Side-chain changes in a minibinder against a Bacillaceae PAP2-family protein

The starting design was a 73-residue helical minibinder that lay with its second and third helices against a largely helical face of the target, a phosphatidic acid phosphatase type 2/haloperoxidase domain-containing protein from Bacillaceae. All structures and binding effects were computed, not measured.

Target sequence: MDKKLFLLINQLANKSVWMDRMMIYASNELRFLYPLAVCMLWIRKPKKIKIPSETLVSVLMCMLISNAIKKVKDLPRPFITRKANVLLTSKEDSSYISKHTILAFAVSTTIYLYNKGLGIFMYGFSTLIGISRVWTGVHYPFDILRSALLGSVVSIGFNRIMKKKGKWY

Starting binder sequence: SELKKLIKKFIKFLKKEIKKASPLEKIFLKFNLKRAKKYLKKVDEEEDEDFYEEAKYFVEIVKPFYNAAKLMD

Modelled complex:
């Protein structure tokens, strides 16, 4: 199923220069939208609510969890084991977790918990980033789904811990 | 002041990164540069401890954010 869905999406690569450029842009450049969105959100909230610090900790937790999982789950990237349209240079570490996707969803979730409208907007870009990883040949679709869920759960969990310590709202 | 030196150092860092930044990266950096200049303008006039803490937090948190986004490979 995962391999079939990968081929379904990846076969669309190298057919439209515009679509390819958009997917490459989503993978490489769209990431800077996330710290910008957090900074803009923080400015409009009481400054004692340390949204940037919460976001950074969630990001660091996701990076640590991603690295730990990748050491245990050794899944080769699509471009290593099969013919694929590859539009980006990528690491040959485990495919099991997409770092781009886990971080995008972690940040989107934190934003959502403080501003639902902006959060929904950022989830849209995070989904595009996830799809771009399959389109460019560097991840399987289930890698993206797994990363999206894990990133979201980490941010929800940490937000609840910060709320439980009582000084946020 | 020590805070004034910190803000000036941060402004210098932002200006350097803007020169080599991509379009969306520049928007993030310029947004923070505008805010850094606003804090710099007020730093000699403000004696409020809340202003000091806010400005220090700002100049210390933005760089880790930027670096995290740069290392998302």
């Amino acid at each position: 199923m995962d391999k079939k869905l990968f081929l379904l999406i990846n076969q669309l690569a190298n057919k439209s220069v515009w679509m390819d450029r958009m997917m490459i842009y989503a993978s490489n450049e769209l990431r800077f939208l996330y710290p910008l969105a957090v900074c803009m959100l923080w400015i409009r909230k009481p400054k004692k609510i340390k949204i940037p610090s919460e976001t950074l900790v969630s990001v660091l937790m996701c990076m640590l969890i991603s690295n730990a999982i990748k050491k245990v789950k050794d899944l080769p990237r699509p471009f290593i084991t099969r013919k694929a349209n590859v539009l980006l240079t990528s690491k040959e570490d485990s495919s099991y977790i997409s770092k781009h996707t886990i971080l995008a969803f972690a940040v989107s979730t934190t934003i959502y918990l403080y501003n639902k409208g902006l959060g929904i907007f950022m989830y849209g870009f995070s989904t595009l980033i996830g799809i771009s990883r399959v389109w460019t040949g560097v991840h399987y679709p289930f890698d993206i789904l797994r990363s999206a869920l894990l990133g979201s759960v980490v941010s929800i969990g940490f937000n609840r811990i910060m709320k439980k310590k009582g000084k946020w709202y | 002041s020590e805070l004034k030196k910190l803000i000036k150092k941060f402004i210098k860092f932002l200006k350097k990164e803007i020169k080599k930044a991509s379009p969306l990266e520049k928007i993030f950096l310029k947004f923070n540069l505008k805010r850094a200049k606003k804090y710099l303008k007020k730093v000699d006039e403000e004696e409020d401890e809340d202003f000091y803490e806010e400005a220090k937090y700002f100049v210390e948190i933005v760089k880790p954010f930027y670096n995290a986004a740069k290392l998302m490979d």

On binder helix 2, Leu24, Phe28 and Phe31 covered a nonpolar stretch of the target from Leu30 to Ile43. On helix 3, Tyr57 lay against target Trp42 and Pro52, Phe65 against target Pro35, Val38 and Leu56, and Met72 against target Arg31, His100 and Leu103. Each variant was made from the best design so far and compared with it.

1. Glu54Arg with Asp73Leu — predicted effect: unfavorable for binding. On helix 3, Arg54 kept the contact with target Lys47 but set one positive charge beside another. At the C-terminus, Asp73 had grazed a basic patch of the target, and Leu73 rested on its Arg31 and His100. Removing acids near basic residues may have outweighed the added packing. Neither mutation was kept.

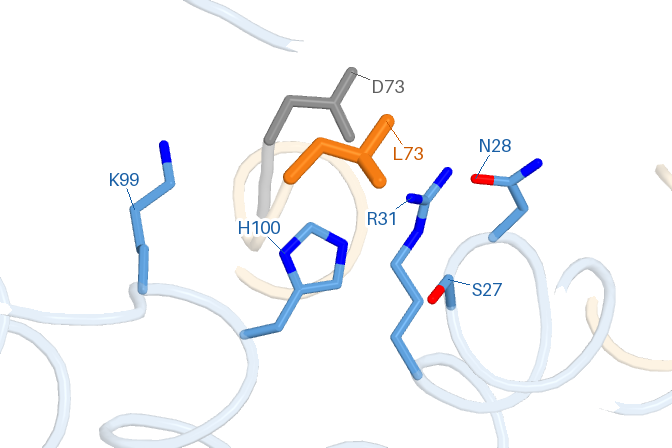
Asp73Leu near target Arg31, Lys99 and His100, with the old side chain gray, the new one orange and target residues blue. Only one of the repeated predictions is pictured each time, with dashes for its possible hydrogen bonds; the discussion ignores those that don't recur across predictions.

2. With Leu71Val and Asp73Asn, the predicted affinity stayed about where it was. The backbone of Val71 formed a hydrogen bond to target Lys99, which Leu71 had only brushed. Asn73 lay against target Arg31 and hydrogen-bonded to His100. These polar contacts may have offset the lost charge, but the starting design remained in place.

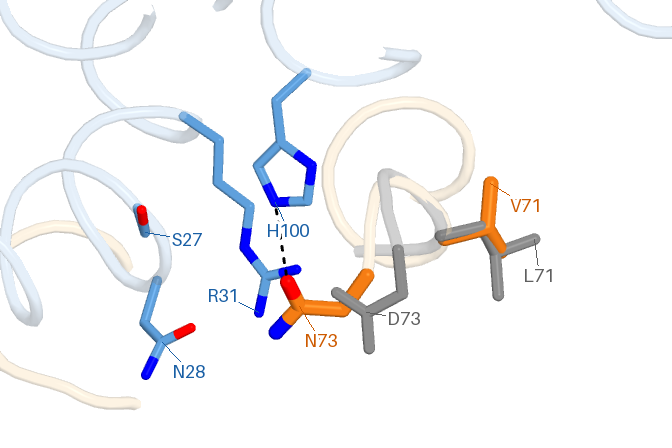
Asp73Asn and Leu71Val beside target Arg31 and His100.

3. The Leu24Phe/Phe28Tyr variant was predicted to bind the target less well. On helix 2, Phe24 reached target Tyr25 and Glu29 but gave up the contact Leu24 had made with Phe32. Tyr28 stayed on target Pro35 and Leu36, bringing a hydroxyl to a nonpolar surface. Either change could have been costly, and both were dropped.

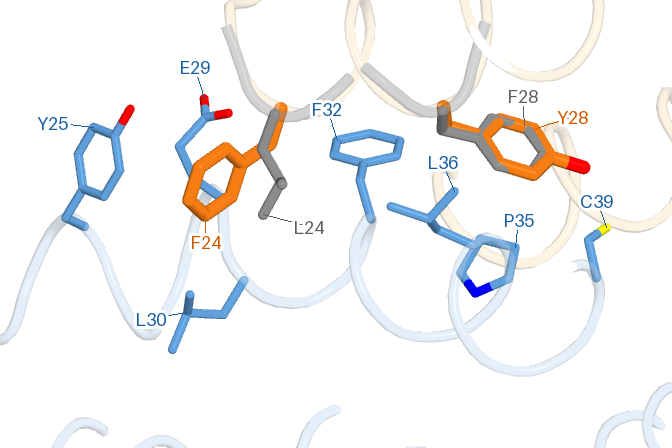
Leu24Phe and Phe28Tyr with target Tyr25, Leu30, Phe32, Pro35 and Leu36.

4. Tyr57Ser with Ala68Ile came out ahead in predicted binding. Ser57 lost the packing of the tyrosine and its hydrogen bonds to target Ser53, only skimming Trp42 and Ile49. Farther along helix 3, Ile68 settled on target Val59 and Met63, where alanine had scarcely reached Val59. Filling that hydrophobic space plausibly drove the gain, although the mutations were not separated. This became the best design so far.

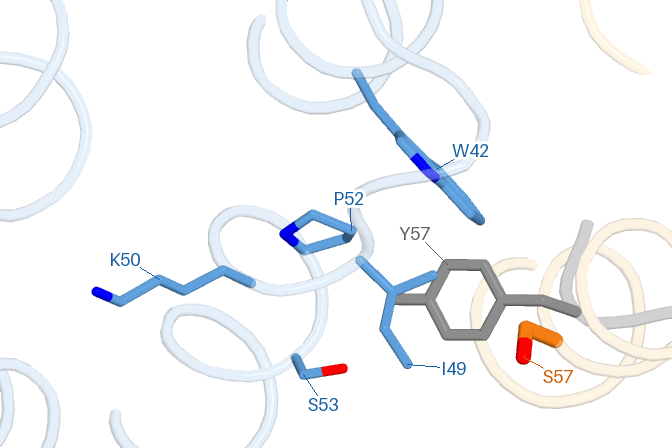
Tyr57Ser near target Trp42, Ile49, Pro52 and Ser53.

5. Ser57Phe with Ile61Met — predicted effect: strongly unfavorable for binding. Phe57 covered target Trp42, Ile49 and Pro52, the residues Ile61 had held, while Met61 lay on target Leu56 instead. Binder Pro64 and Phe65 lost contact with target Leu56 and Pro35, respectively, suggesting that helix 3 was less well seated. The pair was discarded.

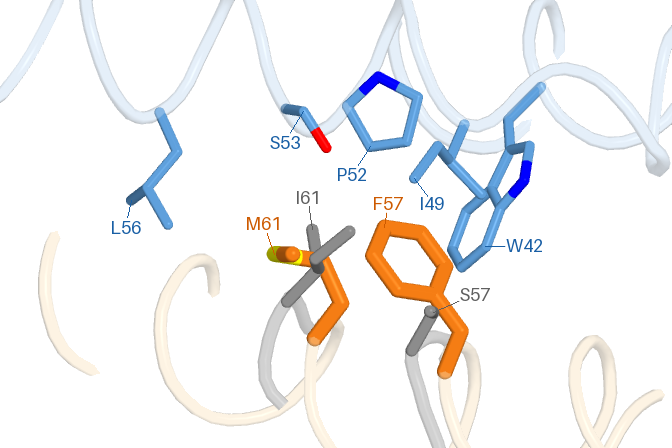
Ile61Met and Ser57Phe with target Trp42, Ile49, Pro52 and Leu56.

6. With Asp50Ser and Glu54Asp, the modelled affinity fell. Asp50 had lightly touched target Lys47, whereas Ser50 made no lasting contact. The shorter Asp54 hardly reached target Pro46, on which Glu54 had rested. Helix 3 seemed to lose both reach and negative charge beside this lysine-rich target loop, and neither mutation was retained.

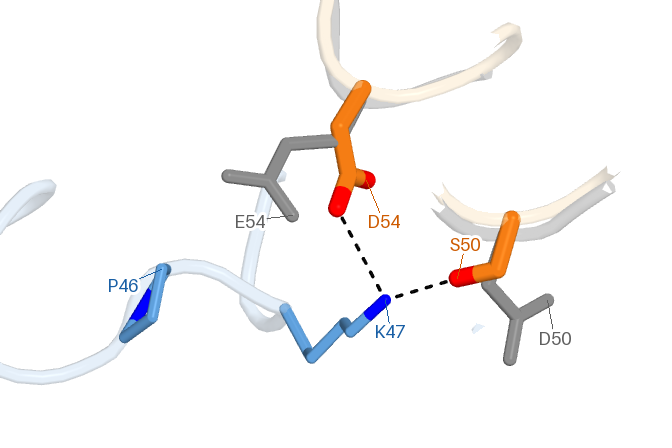
Glu54Asp and Asp50Ser beside target Pro46 and Lys47.

7. The Ser57Tyr/Leu71Ser variant was predicted to bind the target better. The restored Tyr57 lay against target Ile49, which serine had only grazed, and Ile68 was still present. Neither leucine nor serine at position 71 made a stable target contact, so the ring was the likelier source of the gain. The earlier improvement thus probably had not depended on removing tyrosine. Both mutations were carried forward.

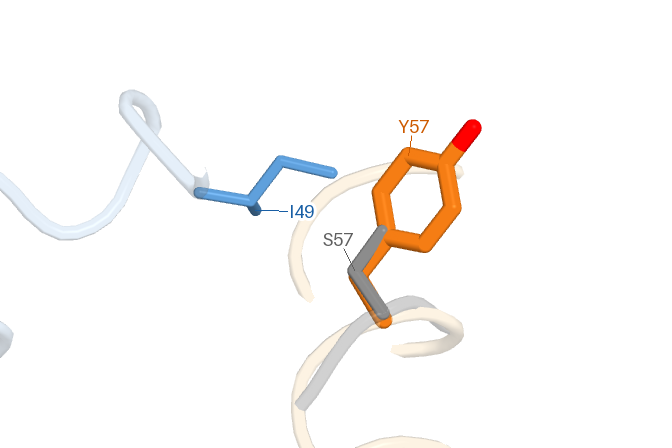
Ser57Tyr next to target Ile49.

8. Glu25Asp with Arg35Ala lost heavily in predicted binding. The variant could not be placed reliably on the target, so its contacts were unknown. Previously, Glu25 had rested on target Phe32, and Arg35 on target Trp42 and Ile43. Long charged side chains can pack through their methylene groups, and shortening both may have loosened helix 2. The variant was set aside.

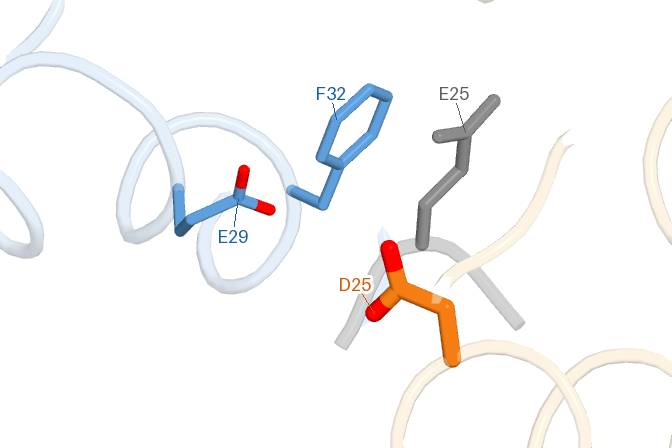
Glu25Asp near target Glu29 and Phe32, with the variant laid onto the earlier design's pose.

9. Met72Phe with Asp73Glu — predicted effect: unfavorable for binding. Phe72 met the same target residues as methionine (Arg31, Lys99, His100 and Leu103) but lost the backbone hydrogen bond to His100. Glu73 reached target Lys91, whereas aspartate had brushed Arg31 and His100. A flexible methionine may have suited this partly polar site better than a rigid ring. Neither mutation was adopted.

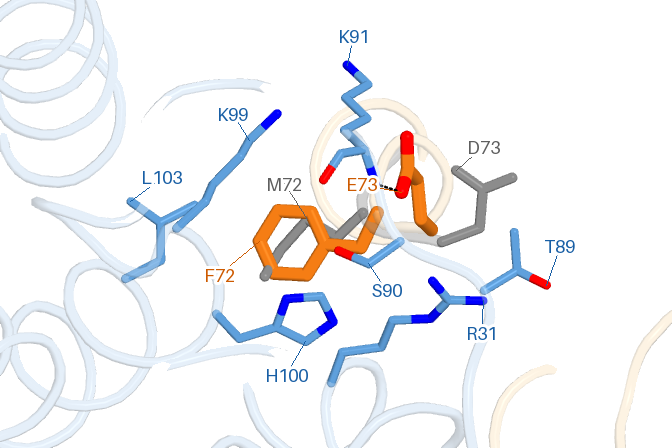
Met72Phe and Asp73Glu with target Arg31, Lys91, Lys99, His100 and Leu103.

10. With Glu25Thr and Ile61Ser, the predicted affinity dropped sharply. Thr25 still touched target Phe32, but Ser61 kept only a faint contact with target Pro52, where isoleucine had packed against Trp42, Ile49 and Pro52. Binder Tyr57 gained contacts there, apparently without making up for the missing hydrophobic bulk. The best design so far was unchanged.

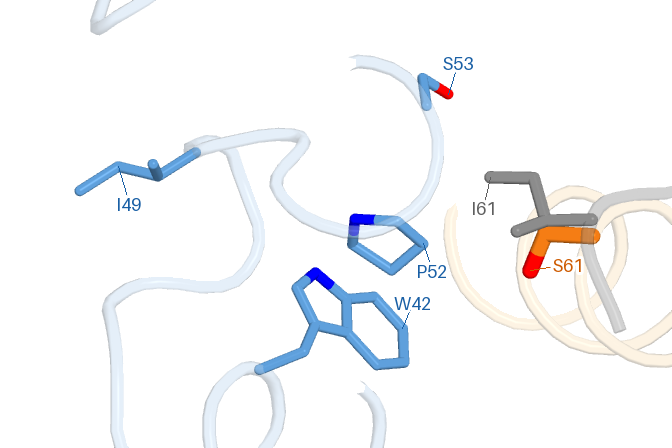
Ile61Ser near target Trp42, Ile49 and Pro52.

11. The Asn32Phe/Asp73Glu variant was predicted to bind much more weakly, despite new contacts. Binder Phe32 packed against target Cys39, which asparagine had only skimmed, and Glu73 formed a salt bridge with target Arg31. However, binder Leu24, Phe31 and Arg35 lost their contacts with target Phe32, Cys39 and Trp42, respectively. The added ring may have displaced helix 2, and the pair was dropped.

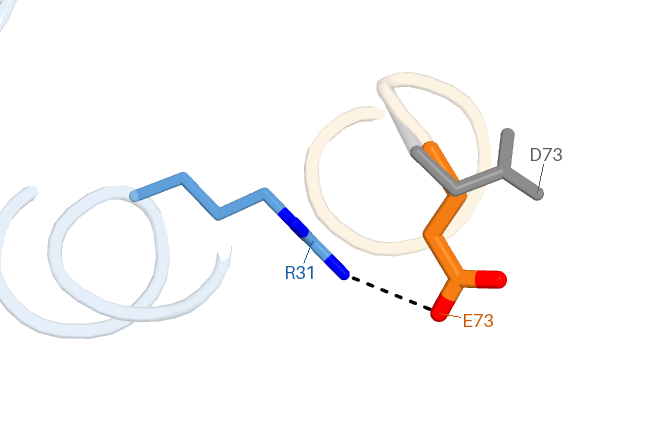
Asp73Glu beside target Arg31.

12. The combination of Glu54Tyr, Phe58Gln and Tyr66Arg fell far behind in predicted binding. No dependable binding position emerged. Before mutation, Glu54 had lain on target Pro46, Phe58 had grazed target Trp42, and Tyr66 had rested on target Phe32. Losing two helix 3 aromatics may have harmed the interface or the binder's fold, but the cause could not be assigned. None was kept.

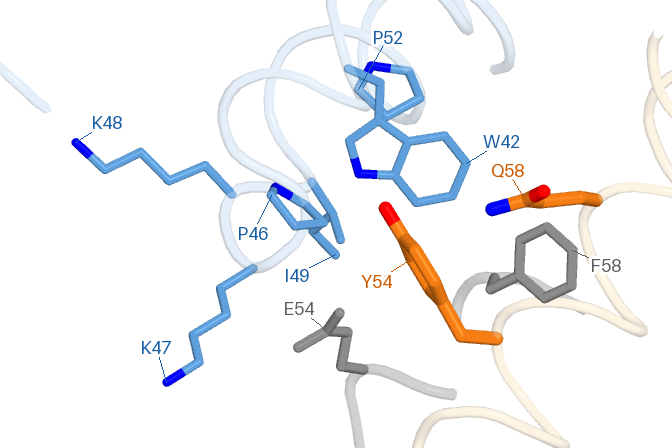
Glu54Tyr and Phe58Gln near target Trp42, Pro46 and Lys47, with the variant laid onto the earlier design's pose.

13. Pro64Trp, Phe65Asp and Ile68Leu together — predicted effect: strongly unfavorable for binding. Phe65 had filled a largely nonpolar site formed by target Pro35, Val38, Pro52, Thr55 and Leu56, of which Asp65 retained only Pro35. Trp64 stayed on target Leu56, while Leu68 kept target Val59 but lost Met63. Replacing a well-packed ring with a charge was probably the main cost. All three were discarded.

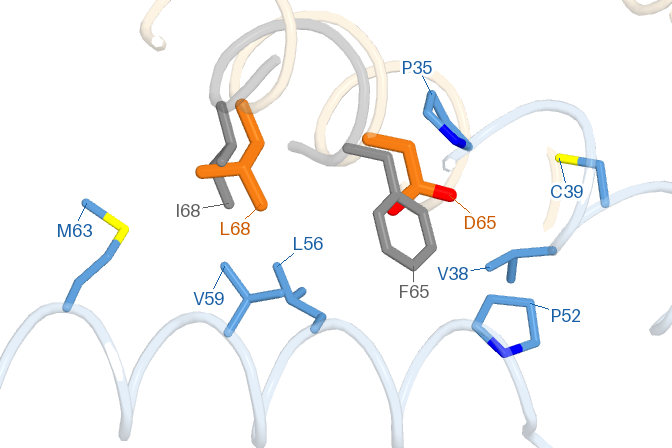
Phe65Asp and Ile68Leu with target Pro35, Val38, Leu56, Val59 and Met63.

14. With Phe28Ile and Phe31Leu, the computed affinity fell steeply. Ile28 traded target Pro35 for Phe32, and Leu31 lost target Cys39 and Ile43, although both still touched Leu36. Binder Glu25 also came close to the like-charged target Glu29. Hydrophobicity alone seemed insufficient here without the reach of the rings, and both phenylalanines were retained.

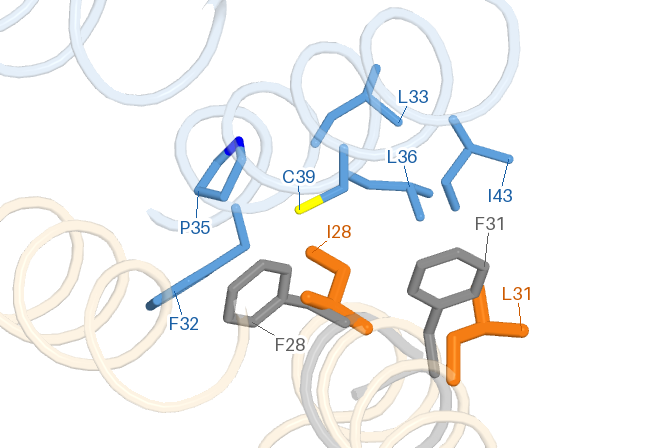
Phe28Ile and Phe31Leu with target Phe32, Pro35, Leu36, Cys39 and Ile43.

15. The Ile27Met/Ala69Leu variant was predicted to bind about as well as the best design so far. Met27 firmed up a marginal contact with target Leu36. Leu69 kept the backbone hydrogen bond to target Arg31 and extended its packing from Phe32 to Arg31, Pro35 and Leu103. Binder Phe31 and Arg35, however, lost target Leu36 and Ile43, perhaps cancelling the gains. The pair was not carried forward.

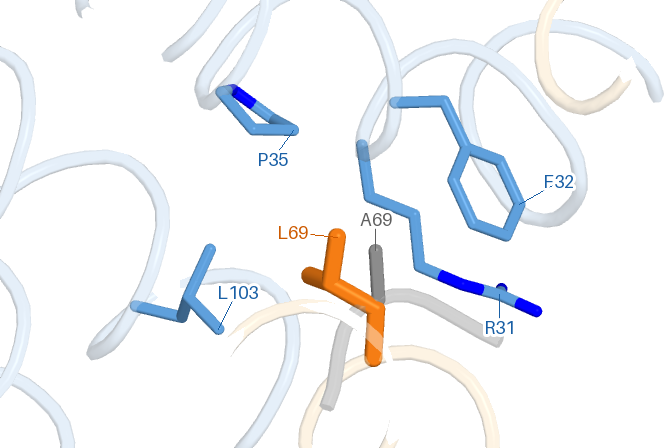
Ala69Leu among target Arg31, Phe32, Pro35 and Leu103.

16. Phe28Tyr with Ile68Thr lost ground in predicted binding. Tyr28 again preserved the contacts with target Pro35 and Leu36. The smaller, polar Thr68 only brushed target Val59 and Met63, supporting the idea that this patch favored a larger nonpolar residue. Because Tyr28 had also appeared in variant 3, its hydroxyl may have shared the cost. Neither mutation was kept.

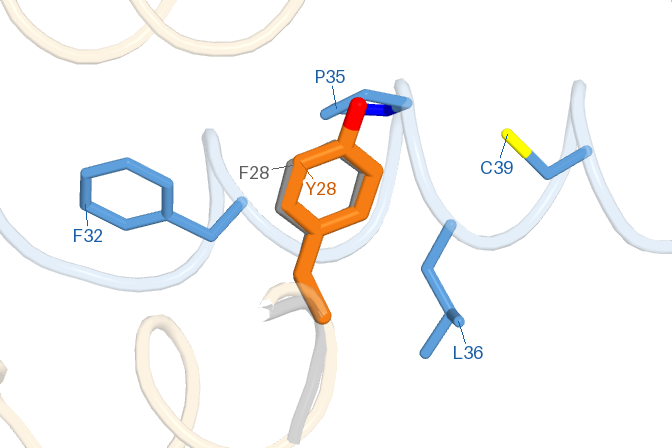
Phe28Tyr against target Pro35 and Leu36.

17. Glu47Pro, Glu60Leu and Ala69Val together — predicted effect: favorable for binding. Val69 kept the backbone hydrogen bond to target Arg31 and packed against Arg31, Phe32, Pro35 and Leu103, where alanine had packed only on Phe32. Leu60 just reached target Leu56, and position 47, in a binder loop, stayed clear of the target. Binder Ile61 and Phe65 also shifted, gaining target Leu56 and Val107, respectively. Since Leu69 had made similar contacts without a net gain, valine could not be credited alone. All three were kept.

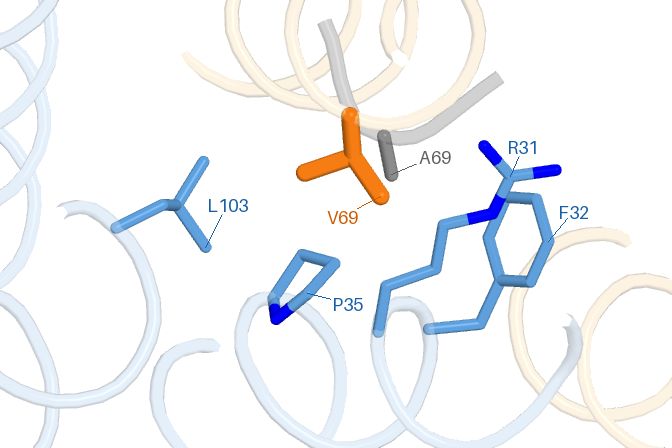
Ala69Val among target Arg31, Phe32, Pro35 and Leu103.

Variant 17 was the best design overall, differing from the start by Glu47Pro, Glu60Leu, Ala68Ile, Ala69Val and Leu71Ser. It was predicted to bind far better than the starting design, and its interface was modelled with confidence.

Final binder sequence: SELKKLIKKFIKFLKKEIKKASPLEKIFLKFNLKRAKKYLKKVDEEPDEDFYEEAKYFVLIVKPFYNIVKSMD

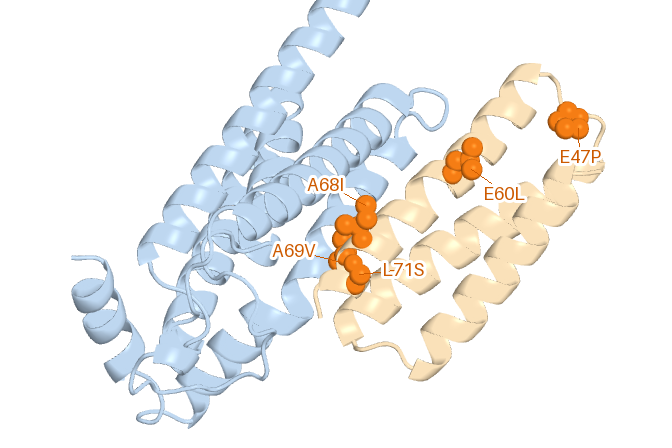
The final complex, with the target pale blue, the binder pale orange and side chains that differ from the start as orange spheres.

The predictions favored a binder that covered this target's hydrophobic face with well-fitted side chains, although mutations were always made in groups and individual roles were inferred. On helix 2, they favored Leu24 near target Leu30 and Phe32, phenylalanines at 28 and 31 along target Pro35 to Ile43, and long side chains at 25 and 35. On helix 3, they favored Tyr57 and Ile61 around target Trp42, Ile49 and Pro52, and Phe65 over target Pro35 and Val38. Branched nonpolar residues suited position 68, on target Val59 and Met63, and position 69, by target Phe32 and Leu103. Flexible Met72 fitted beside target His100. At the basic edges, the predictions favored acids at 50 and 54, and aspartate or asparagine at 73 near target Arg31.

Changes to avoid, on these predictions, were small or polar residues at 61, 65 and 68, replacement of the helix 2 phenylalanines, a bulky ring at binder position 32, and positive charge beside target Lys47. New contacts tended not to pay when established ones were lost.